# Side-chain replacements in a nanobody against a bacterial glutaredoxin

The target is a glutaredoxin family protein from the Bacillus cereus group.

Target sequence: MQQEVILYGSDTCHYCVLGKKWLQDNNINYTMKDLTEQKYQEEFNQFQANGIPLFIIKNLDNQTVQRIVGFNRERLEKAFTL

Starting nanobody, numbered sequentially along the chain: QVQLVESGGGLVQAGGSLRLSCAASRSTLSDYSIGWYRQAPGKQRELVADIETDGRTYYADSVKGRFTIARDNAKNTAYLQMNSLKPEDTAVYYCNAALQYSFGKSLWGQGTQVTVSS

In silico complex, binder last:
């Protein structure tokens, strides 16, 4: 299955740093959208999420989108069938 | 106001060991993920080790097998045991305490210098 993974957060956010390391350790390709950039802050605000990191997981085969707020190992493991 | 205080830094010969401590003065650390970051001159701050509230640990590849993070919630303290130190471990080491869902807010210490001579 083809997936696109986007992480909204910043390098000054500890749980965002942990989230990045978790994705890297699990060999999951992702795009970091750093909220220090205004364009990504504007994108992030549209989700109305109550925290960071925000994971956006797109299944490109069926055009579905899952979103996970915060570094939640259990939800992330389930989302990637780990 | 909450403060984290690092201690245990200093000058050590290559191959030696140091133990860093991170103590909180006004918050109970048991609810926090505790991380050690380091920053060498001219380099970005990097996460070296982390211990979560459930005891899970993370180590940067550059320190795996040499460094061990631990927490003692009864003493409200976290530790970084650094063995087999190398000159490239020379940096200011910072303790970080973070709660989930805080929009990236953390508690930081002021740092402790570790210098490893050859």
């Amino acid at each position: 299955m083809q997936q696109e993974v986007i992480l909204y957060g910043s390098d000054t956010c500890h749980y965002c740093v942990l989230g990045k390391k978790w994705l890297q350790d699990n060999n999951i390709n992702y795009t970091m959208k750093d909220l220090t950039e205004q364009k990504y802050q504007e994108e992030f605000n549209q989700f109305q999420a109550n925290g960071i990191p925000l994971f956006i997981i797109k299944n490109l085969d069926n055009q579905t989108v899952q979103r996970i707020v915060g570094f939640n190992r259990e939800r992330l493991e389930k989302a990637f069938t780990l | 106001q909450v403060q984290l205080v690092e201690s245990g830094g200093g000058l050590v010969q290559a191959g030696g060991s140091l133990r860093l401590s991170c103590a909180a003065s006004r918050s109970t650390l048991s609810d926090y993920s505790i991380g050690w970051y380091r920053q060498a001159p001219g380099k970005q701050r990097e996460l070296v080790a982390d211990i979560e509230t459930d005891g899970r640990t993370y180590y940067a590849d550059s320190v795996k097998g040499r460094f061990t993070i631990a927490r003692d919630n009864a003493k409200n303290t976290a530790y970084l045991q650094m063995n087999s130190l190398k000159p490239e471990d020379t940096a200011v080491y910072y303790c970080n305490a973070a709660l989930q869902y805080s929009f990236g807010k953390s508690l930081w210490g002021q740092g402790t210098q570790v210098t490893v001579s050859s």

All structures and binding outcomes described here come from computation, and none has been measured.

## Trial 1

Replacing Tyr101 with Ala in the nanobody's CDR3 is predicted to be harmful relative to the starting design, which is the first baseline. The tyrosine rests against target Val69 and Gly70, and the variant has no reliable placement. A methyl group is probably too small to cover this patch.

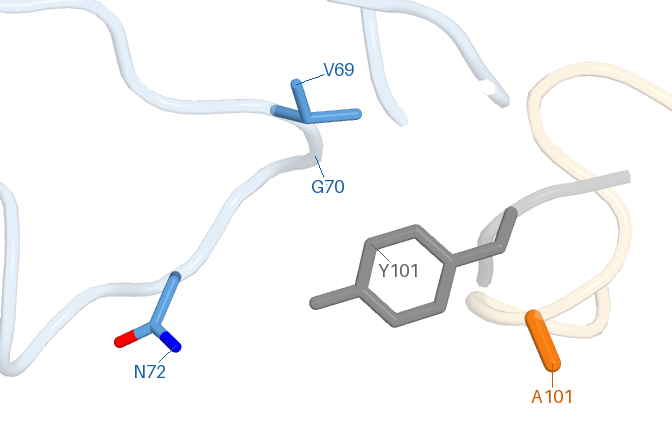
Tyr101 to Ala overlaid on the baseline pose near target Val69 and Gly70, with the old side chain gray, the new one orange and target residues blue. These views use one predicted model apiece and draw its polar contacts as dashes; a bond that most other predictions lack is treated as absent in the text.

## Trial 2

Phe103 to Trp, also in CDR3, leaves predicted binding about the same. Both rings lie against target Phe44, Asn50 and Gly51, and the tryptophan adds a hydrogen bond to the Asn50 backbone. The site appears to accept a larger aromatic group, but the baseline keeps Phe103.

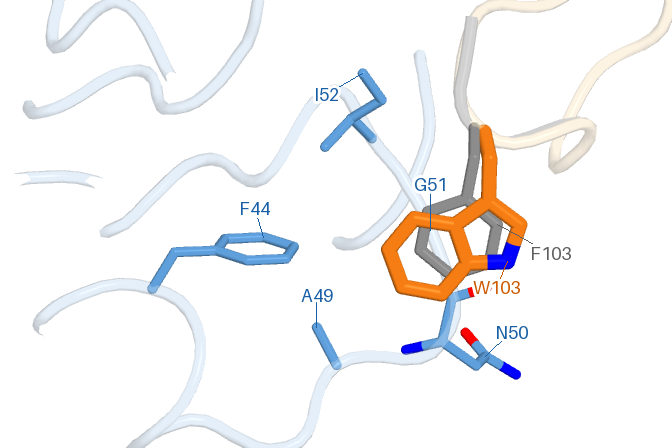
Phe103 to Trp beside target Phe44, Asn50 and Gly51.

## Trial 3

Ser33 to Glu and Gly35 to Glu in CDR1, with Phe103 to Asn, make predicted binding far weaker. In the baseline, Ser33 hydrogen-bonds to target His14 and meets Tyr15, while Gly35 grazes His14. The variant cannot be placed with confidence. Crowding around the histidine and loss of the ring at 103 are both plausible causes.

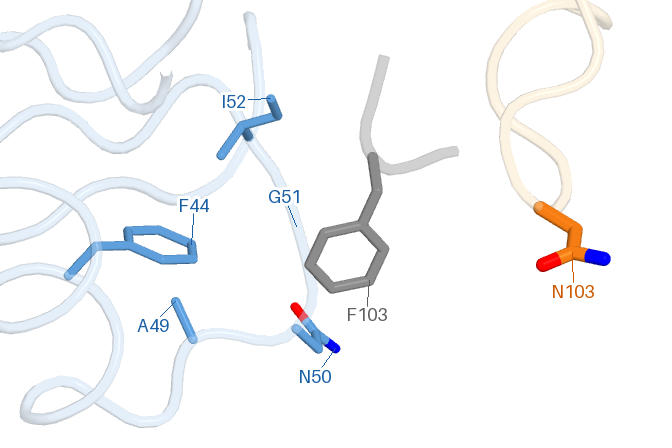
Phe103 to Asn overlaid on the baseline pose near target Phe44, Asn50 and Gly51.

## Trial 4

Ser33 to Asp, Ala98 to Asn in CDR3 and Phe103 to Trp are together predicted to be harmless, though no improvement, and the baseline stands. The pose shifts. Asp33 hydrogen-bonds to target Tyr15 instead of His14, Asn98 bonds to His14, and Trp103 leaves Phe44 for Val69 and Gly70. Nanobody Tyr58 gains target Leu18, while Asn96 loses His14 and Gln100 loses Gly70. Gains and losses seem to cancel.

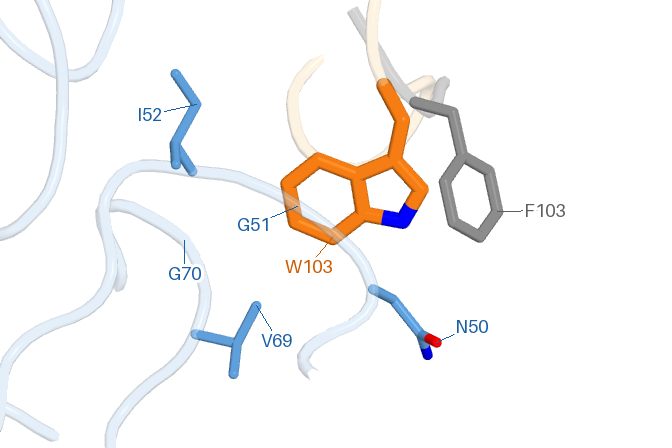
Phe103 to Trp near target Asn50, Gly51, Val69 and Gly70, with the old binder overlaid on the new pose.

## Trial 5

The combination of Gly35 to Asp, Tyr58 to Leu in CDR2 and Ser106 to Thr in CDR3 is predicted to be very harmful. Tyr58 originally leans on target Lys21, and the other two residues only brush His14. The new complex is too uncertain to interpret, although an acid may fit poorly where glycine has no side chain.

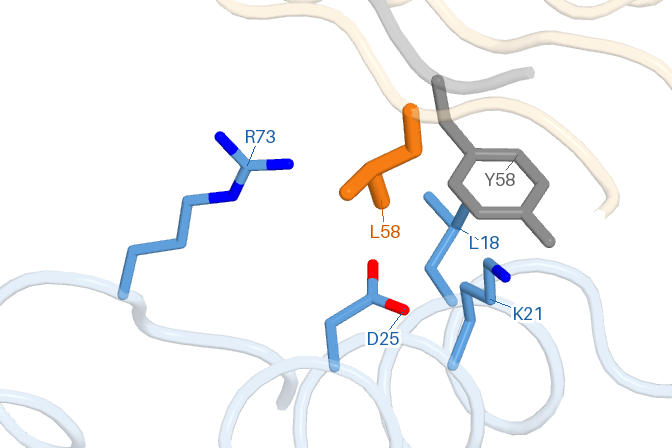
Tyr58 to Leu near target Leu18 and Lys21.

## Trial 6

Predicted binding is much weaker with Asp50 to Tyr and Tyr58 to His in CDR2, plus Phe103 to Trp. Asp50 normally hydrogen-bonds to target His14 and touches Leu18, and no dependable pose emerges for the variant. Since Trp103 is tolerated alone, suspicion falls on the CDR2 pair, particularly the exchange of a compact hydrogen-bond acceptor for a bulky ring.

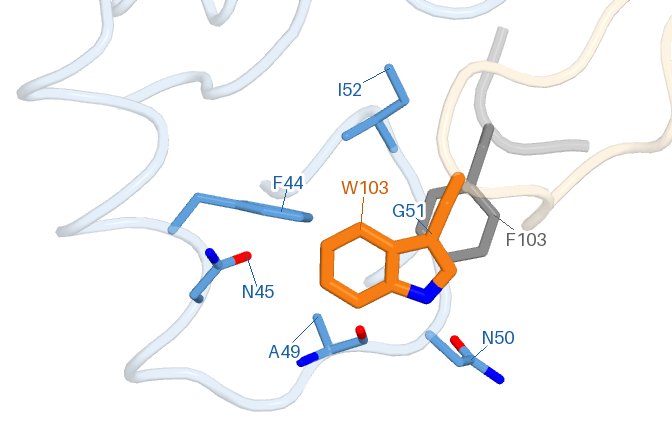
Phe103 to Trp near target Phe44, Asn50 and Ile52.

## Trial 7

Three CDR3 replacements, Tyr101 to Arg, Gly104 to Phe and Ser106 to Asn, weaken predicted binding. They remove the ring that covers target Val69 and Gly70 and add bulk where the glycine skirts target Thr12, Cys13 and Ile52. Either could disturb the loop, but the variant's position is too doubtful to tell.

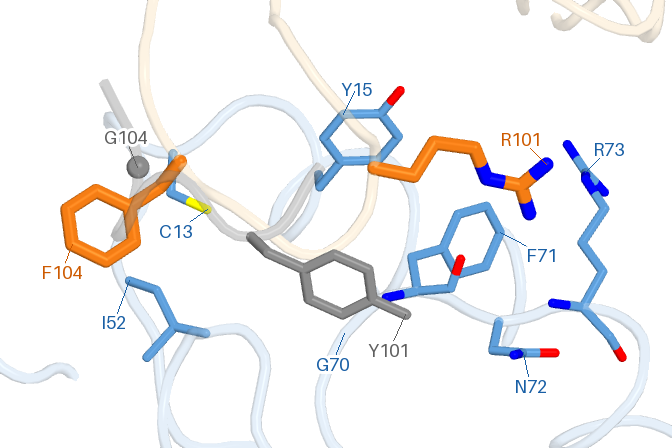
Tyr101 to Arg and Gly104 to Phe overlaid on the baseline pose near target Cys13, Ile52 and Gly70.

## Trial 8

Asp50 to Asn, with Asn96 to Pro and Ser106 to Gly in CDR3, is predicted to be strongly harmful. All three original residues border target His14, and the variant finds no well-defined pose. Neutralizing Asp50 may weaken its hydrogen bond to the histidine, while proline could distort the base of CDR3.

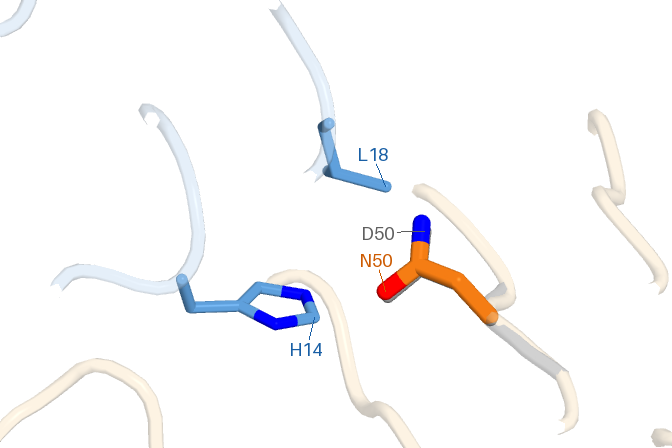
Asp50 to Asn overlaid on the baseline pose beside target His14 and Leu18.

## Trial 9

Tyr59 to Phe in CDR2, Tyr101 to Phe and Phe103 to Trp are together predicted to be helpful, and all three enter the baseline. Residue 59 has no persistent target contact in either form. Phe101 still covers target Val69 and Gly70, and Trp103 still meets Phe44, Asn50 and Gly51. The contacts therefore do not explain the gain, although they suggest that the hydroxyl at 101 is dispensable.

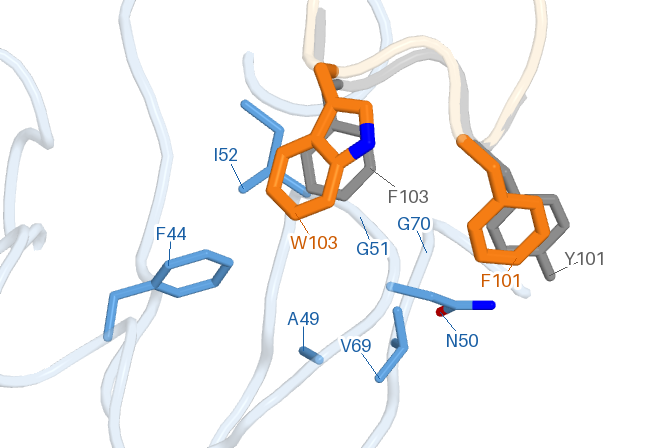
Phe103 to Trp and Tyr101 to Phe beside target Phe44, Asn50, Gly51, Val69 and Gly70.

## Trial 10

Ala98 to Asn on its own makes predicted binding far weaker. The alanine sits against target His14 and Tyr15, and the asparagine variant has no trustworthy pose. Space here is probably tight. Asn98 is tolerated in trial 4, but with Asp33, a different background and a shifted pose, so its effect seems to depend on context.

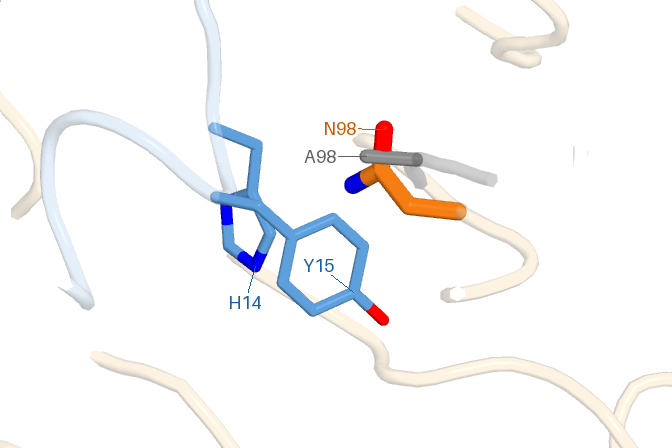
Ala98 to Asn beside target His14 and Tyr15.

## Trial 11

Glu52 to Trp and Arg56 to Glu in CDR2, with Ser106 to Leu, are predicted to be very harmful. In the baseline, Glu52 forms a salt bridge with target Arg73, and Arg56 lies against that arginine despite their like charges. The variant's placement is unresolved. The new acid at 56 evidently does not offset the combined changes, which include losing the Glu52 bridge.

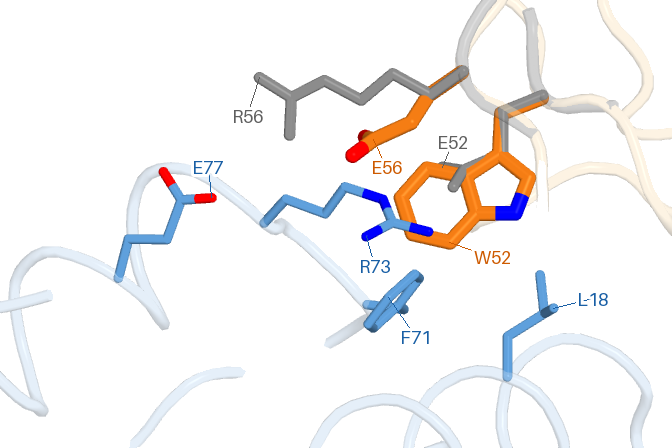
Glu52 to Trp and Arg56 to Glu overlaid on the baseline pose near target Arg73 and Glu77.

## Trial 12

Predicted binding falls sharply with Tyr58 to Phe and, in CDR3, Leu99 to Pro and Gln100 to Lys. Gln100 normally contacts target Tyr15, Gly70 and Phe71 and hydrogen-bonds to the Phe71 backbone, whereas Leu99 only skims Tyr15. No convincing complex is obtained. Loss of the glutamine or a proline-induced change in loop shape could be responsible.

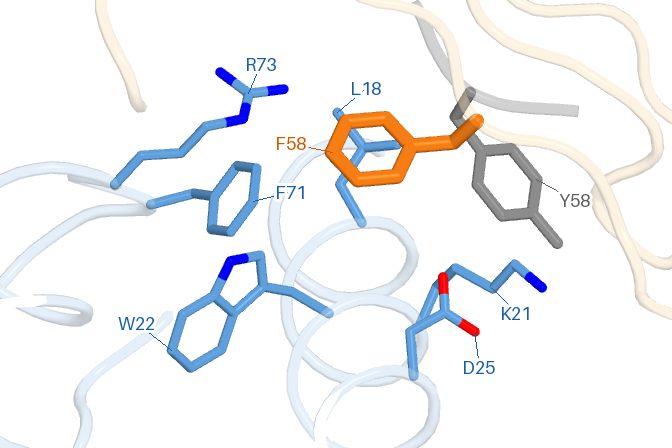
Tyr58 to Phe near target Leu18, Lys21 and Phe71.

## Trial 13

With Tyr58 to Ile alone, predicted binding is stronger, and the replacement joins the baseline. Where tyrosine meets only target Lys21, isoleucine also reaches Leu18 and Phe71. Its compact, branched side chain probably fits this nonpolar patch better. In the nanobody framework, Asp61 gains a salt bridge to target Lys21, though it also approaches the like-charged Asp25, and Leu47 loses contact with His14.

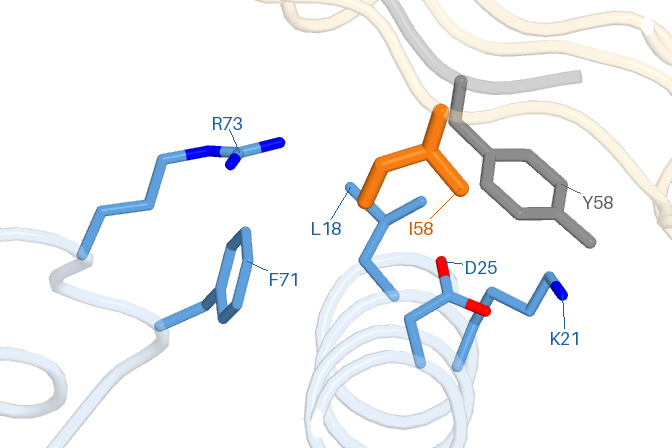
Tyr58 to Ile beside target Leu18, Lys21 and Phe71.

## Trial 14

Arg56 to Leu and Thr57 to Tyr in CDR2, with Leu99 to Ile, are predicted to be harmful. In the current baseline, Arg56 forms salt bridges with target Glu74 and Glu77. Leucine keeps the contact with target Arg73 but cannot pair with these acids, and Ile58 loses target Leu18. Tyr57 and Ile99 offer little contact. These losses appear to outweigh new hydrogen bonds from Ser33 to target His14 and from the Phe59 backbone to Lys21.

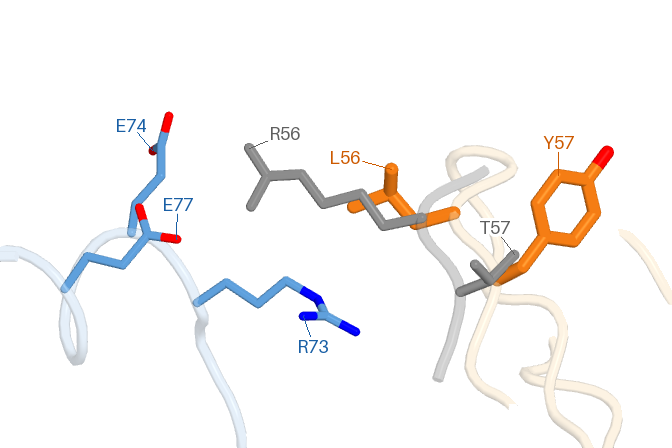
Arg56 to Leu and Thr57 to Tyr near target Arg73, Glu74 and Glu77.

## Trial 15

Ser33 to Leu, Asn96 to Ser and Ala98 to Met give much weaker predicted binding. The original residues enclose target His14 and Tyr15, and the variant cannot be positioned reliably. Two larger side chains may overfill this space, although shortening residue 96 could also contribute.

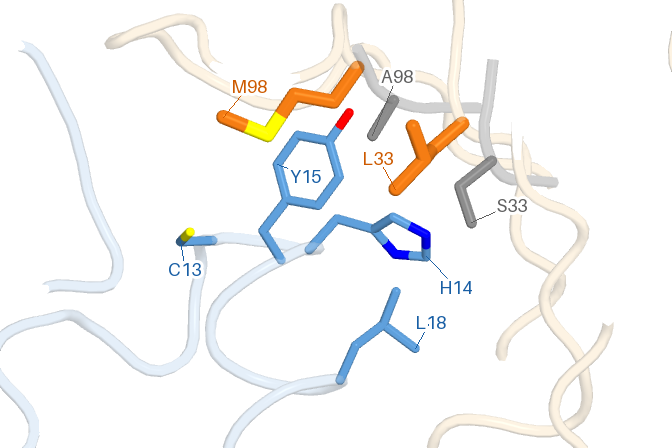
Ser33 to Leu and Ala98 to Met beside target His14 and Tyr15.

## Trial 16

Together, Leu99 to Ile, Gln100 to Glu and Phe101 to Glu are predicted to be strongly harmful. Ile99 remains peripheral. Glu100 retains only a glancing contact with target Tyr15, losing Gly70, Phe71 and the backbone hydrogen bond. Glu101 meets Tyr15 and Gly70 but leaves Val69. Ile58 also loses target Leu18, while the Ala98 backbone gains a bond to Tyr15. Two carboxylates are probably ill suited to this uncharged surface.

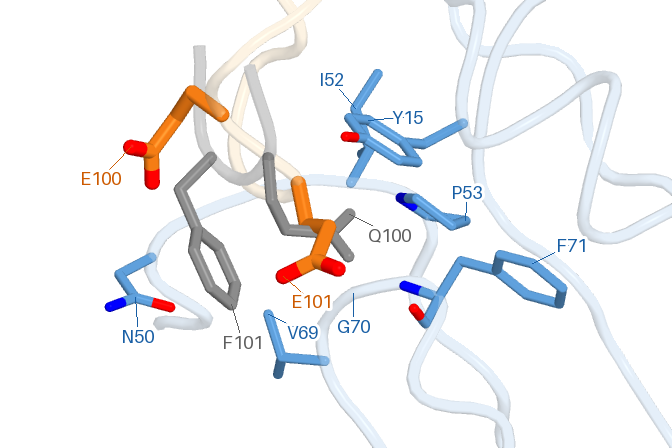
Gln100 to Glu and Phe101 to Glu near target Tyr15, Val69, Gly70 and Phe71.

## Trial 17

Predicted binding is far weaker after Ile58 to Tyr, Gln100 to Arg and Trp103 to Phe. Tyr58 gives up target Leu18 and Phe71, and the bridge from Asp61 to target Lys21 disappears. Arg100 keeps the backbone hydrogen bond to target Phe71 but no longer packs against that residue or Gly70. Phe103 lacks the contact with target Ile52 that Trp103 makes in this baseline, and Phe101 loses Val69. Although Ser33 regains its bond to target His14, the widespread loss of packing probably dominates.

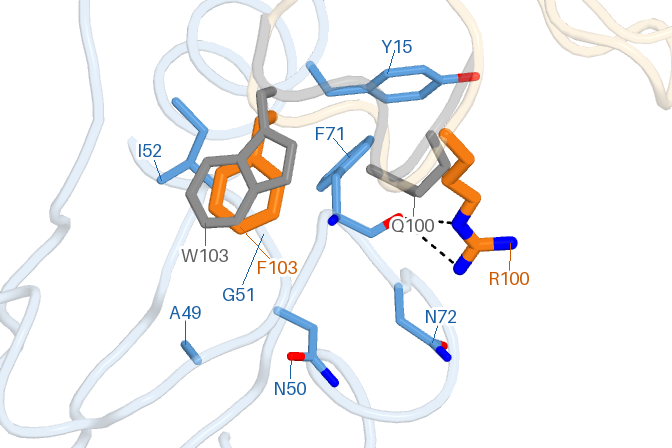
Trp103 to Phe and Gln100 to Arg near target Tyr15, Ile52 and Phe71.

## Trial 18

Gly35 to Asp alone is predicted to be very harmful. The glycine scarcely touches target His14, yet the variant has no credible pose. Its value may lie in leaving room for the histidine, a reading consistent with trials 3 and 5, which also put an acid here.

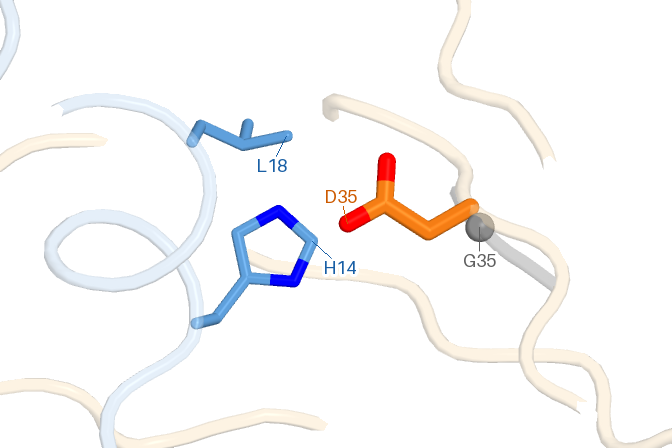
Gly35 to Asp beside target His14 and Leu18.

## Trial 19

Gly35 to Tyr, Arg56 to Tyr and Ile58 to Val make predicted binding much weaker. They add bulk beside target His14, remove the charge that pairs with Glu74 and Glu77, and shorten the side chain against Leu18, Lys21 and Phe71. The resulting pose is uncertain, and the three effects cannot be separated.

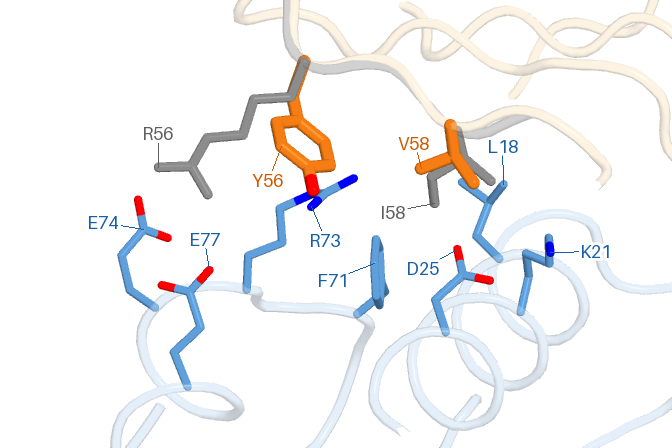
Arg56 to Tyr and Ile58 to Val overlaid on the baseline pose near target Leu18, Phe71, Glu74 and Glu77.

## The resulting design and the target's preferences

The best design is the baseline from trial 13, carrying Tyr58 to Ile, Tyr59 to Phe, Tyr101 to Phe and Phe103 to Trp. Its interface is modelled with confidence, and its predicted binding is far stronger than that of the starting nanobody.

Final sequence: QVQLVESGGGLVQAGGSLRLSCAASRSTLSDYSIGWYRQAPGKQRELVADIETDGRTIFADSVKGRFTIARDNAKNTAYLQMNSLKPEDTAVYYCNAALQFSWGKSLWGQGTQVTVSS

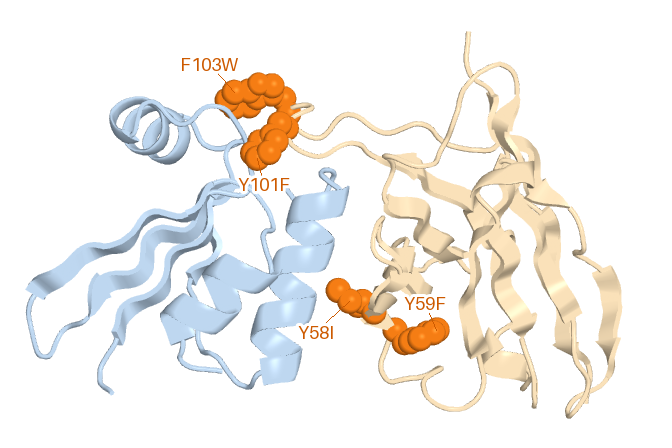
The final complex, with the target pale blue, the nanobody pale orange and side chains that differ from the start as orange spheres.

The predictions favor a close, uncrowded fit around target His14 and Tyr15. Nanobody Tyr37 and Asp50 hydrogen-bond to the histidine, Asn96 lies against it, and Ser33, Gly35 and Ala98 stay small. Asp35 and Asn98 are each predicted to be very harmful as single replacements.

On either side, the predictions favor nonpolar packing: Ile58 against target Leu18, Lys21 and Phe71, Phe101 over Val69 and Gly70, and an aromatic ring at 103 against Phe44 and the Asn50 to Ile52 loop. Neutral Gln100 contacts target Tyr15 and bonds to the Phe71 backbone. Only Ile58 is predicted to help in isolation, and other residues at 58 appear only in combinations.

Charges are best kept where they have partners in the model: Glu52 with target Arg73, Arg56 with Glu74 and Glu77, Asp61 with Lys21, and Lys64 with Asp25. The predictions argue against crowding target His14 or shrinking the ring at 101 to alanine and, on the weaker evidence of combined replacements, against charges at 100 and 101 or proline in CDR3.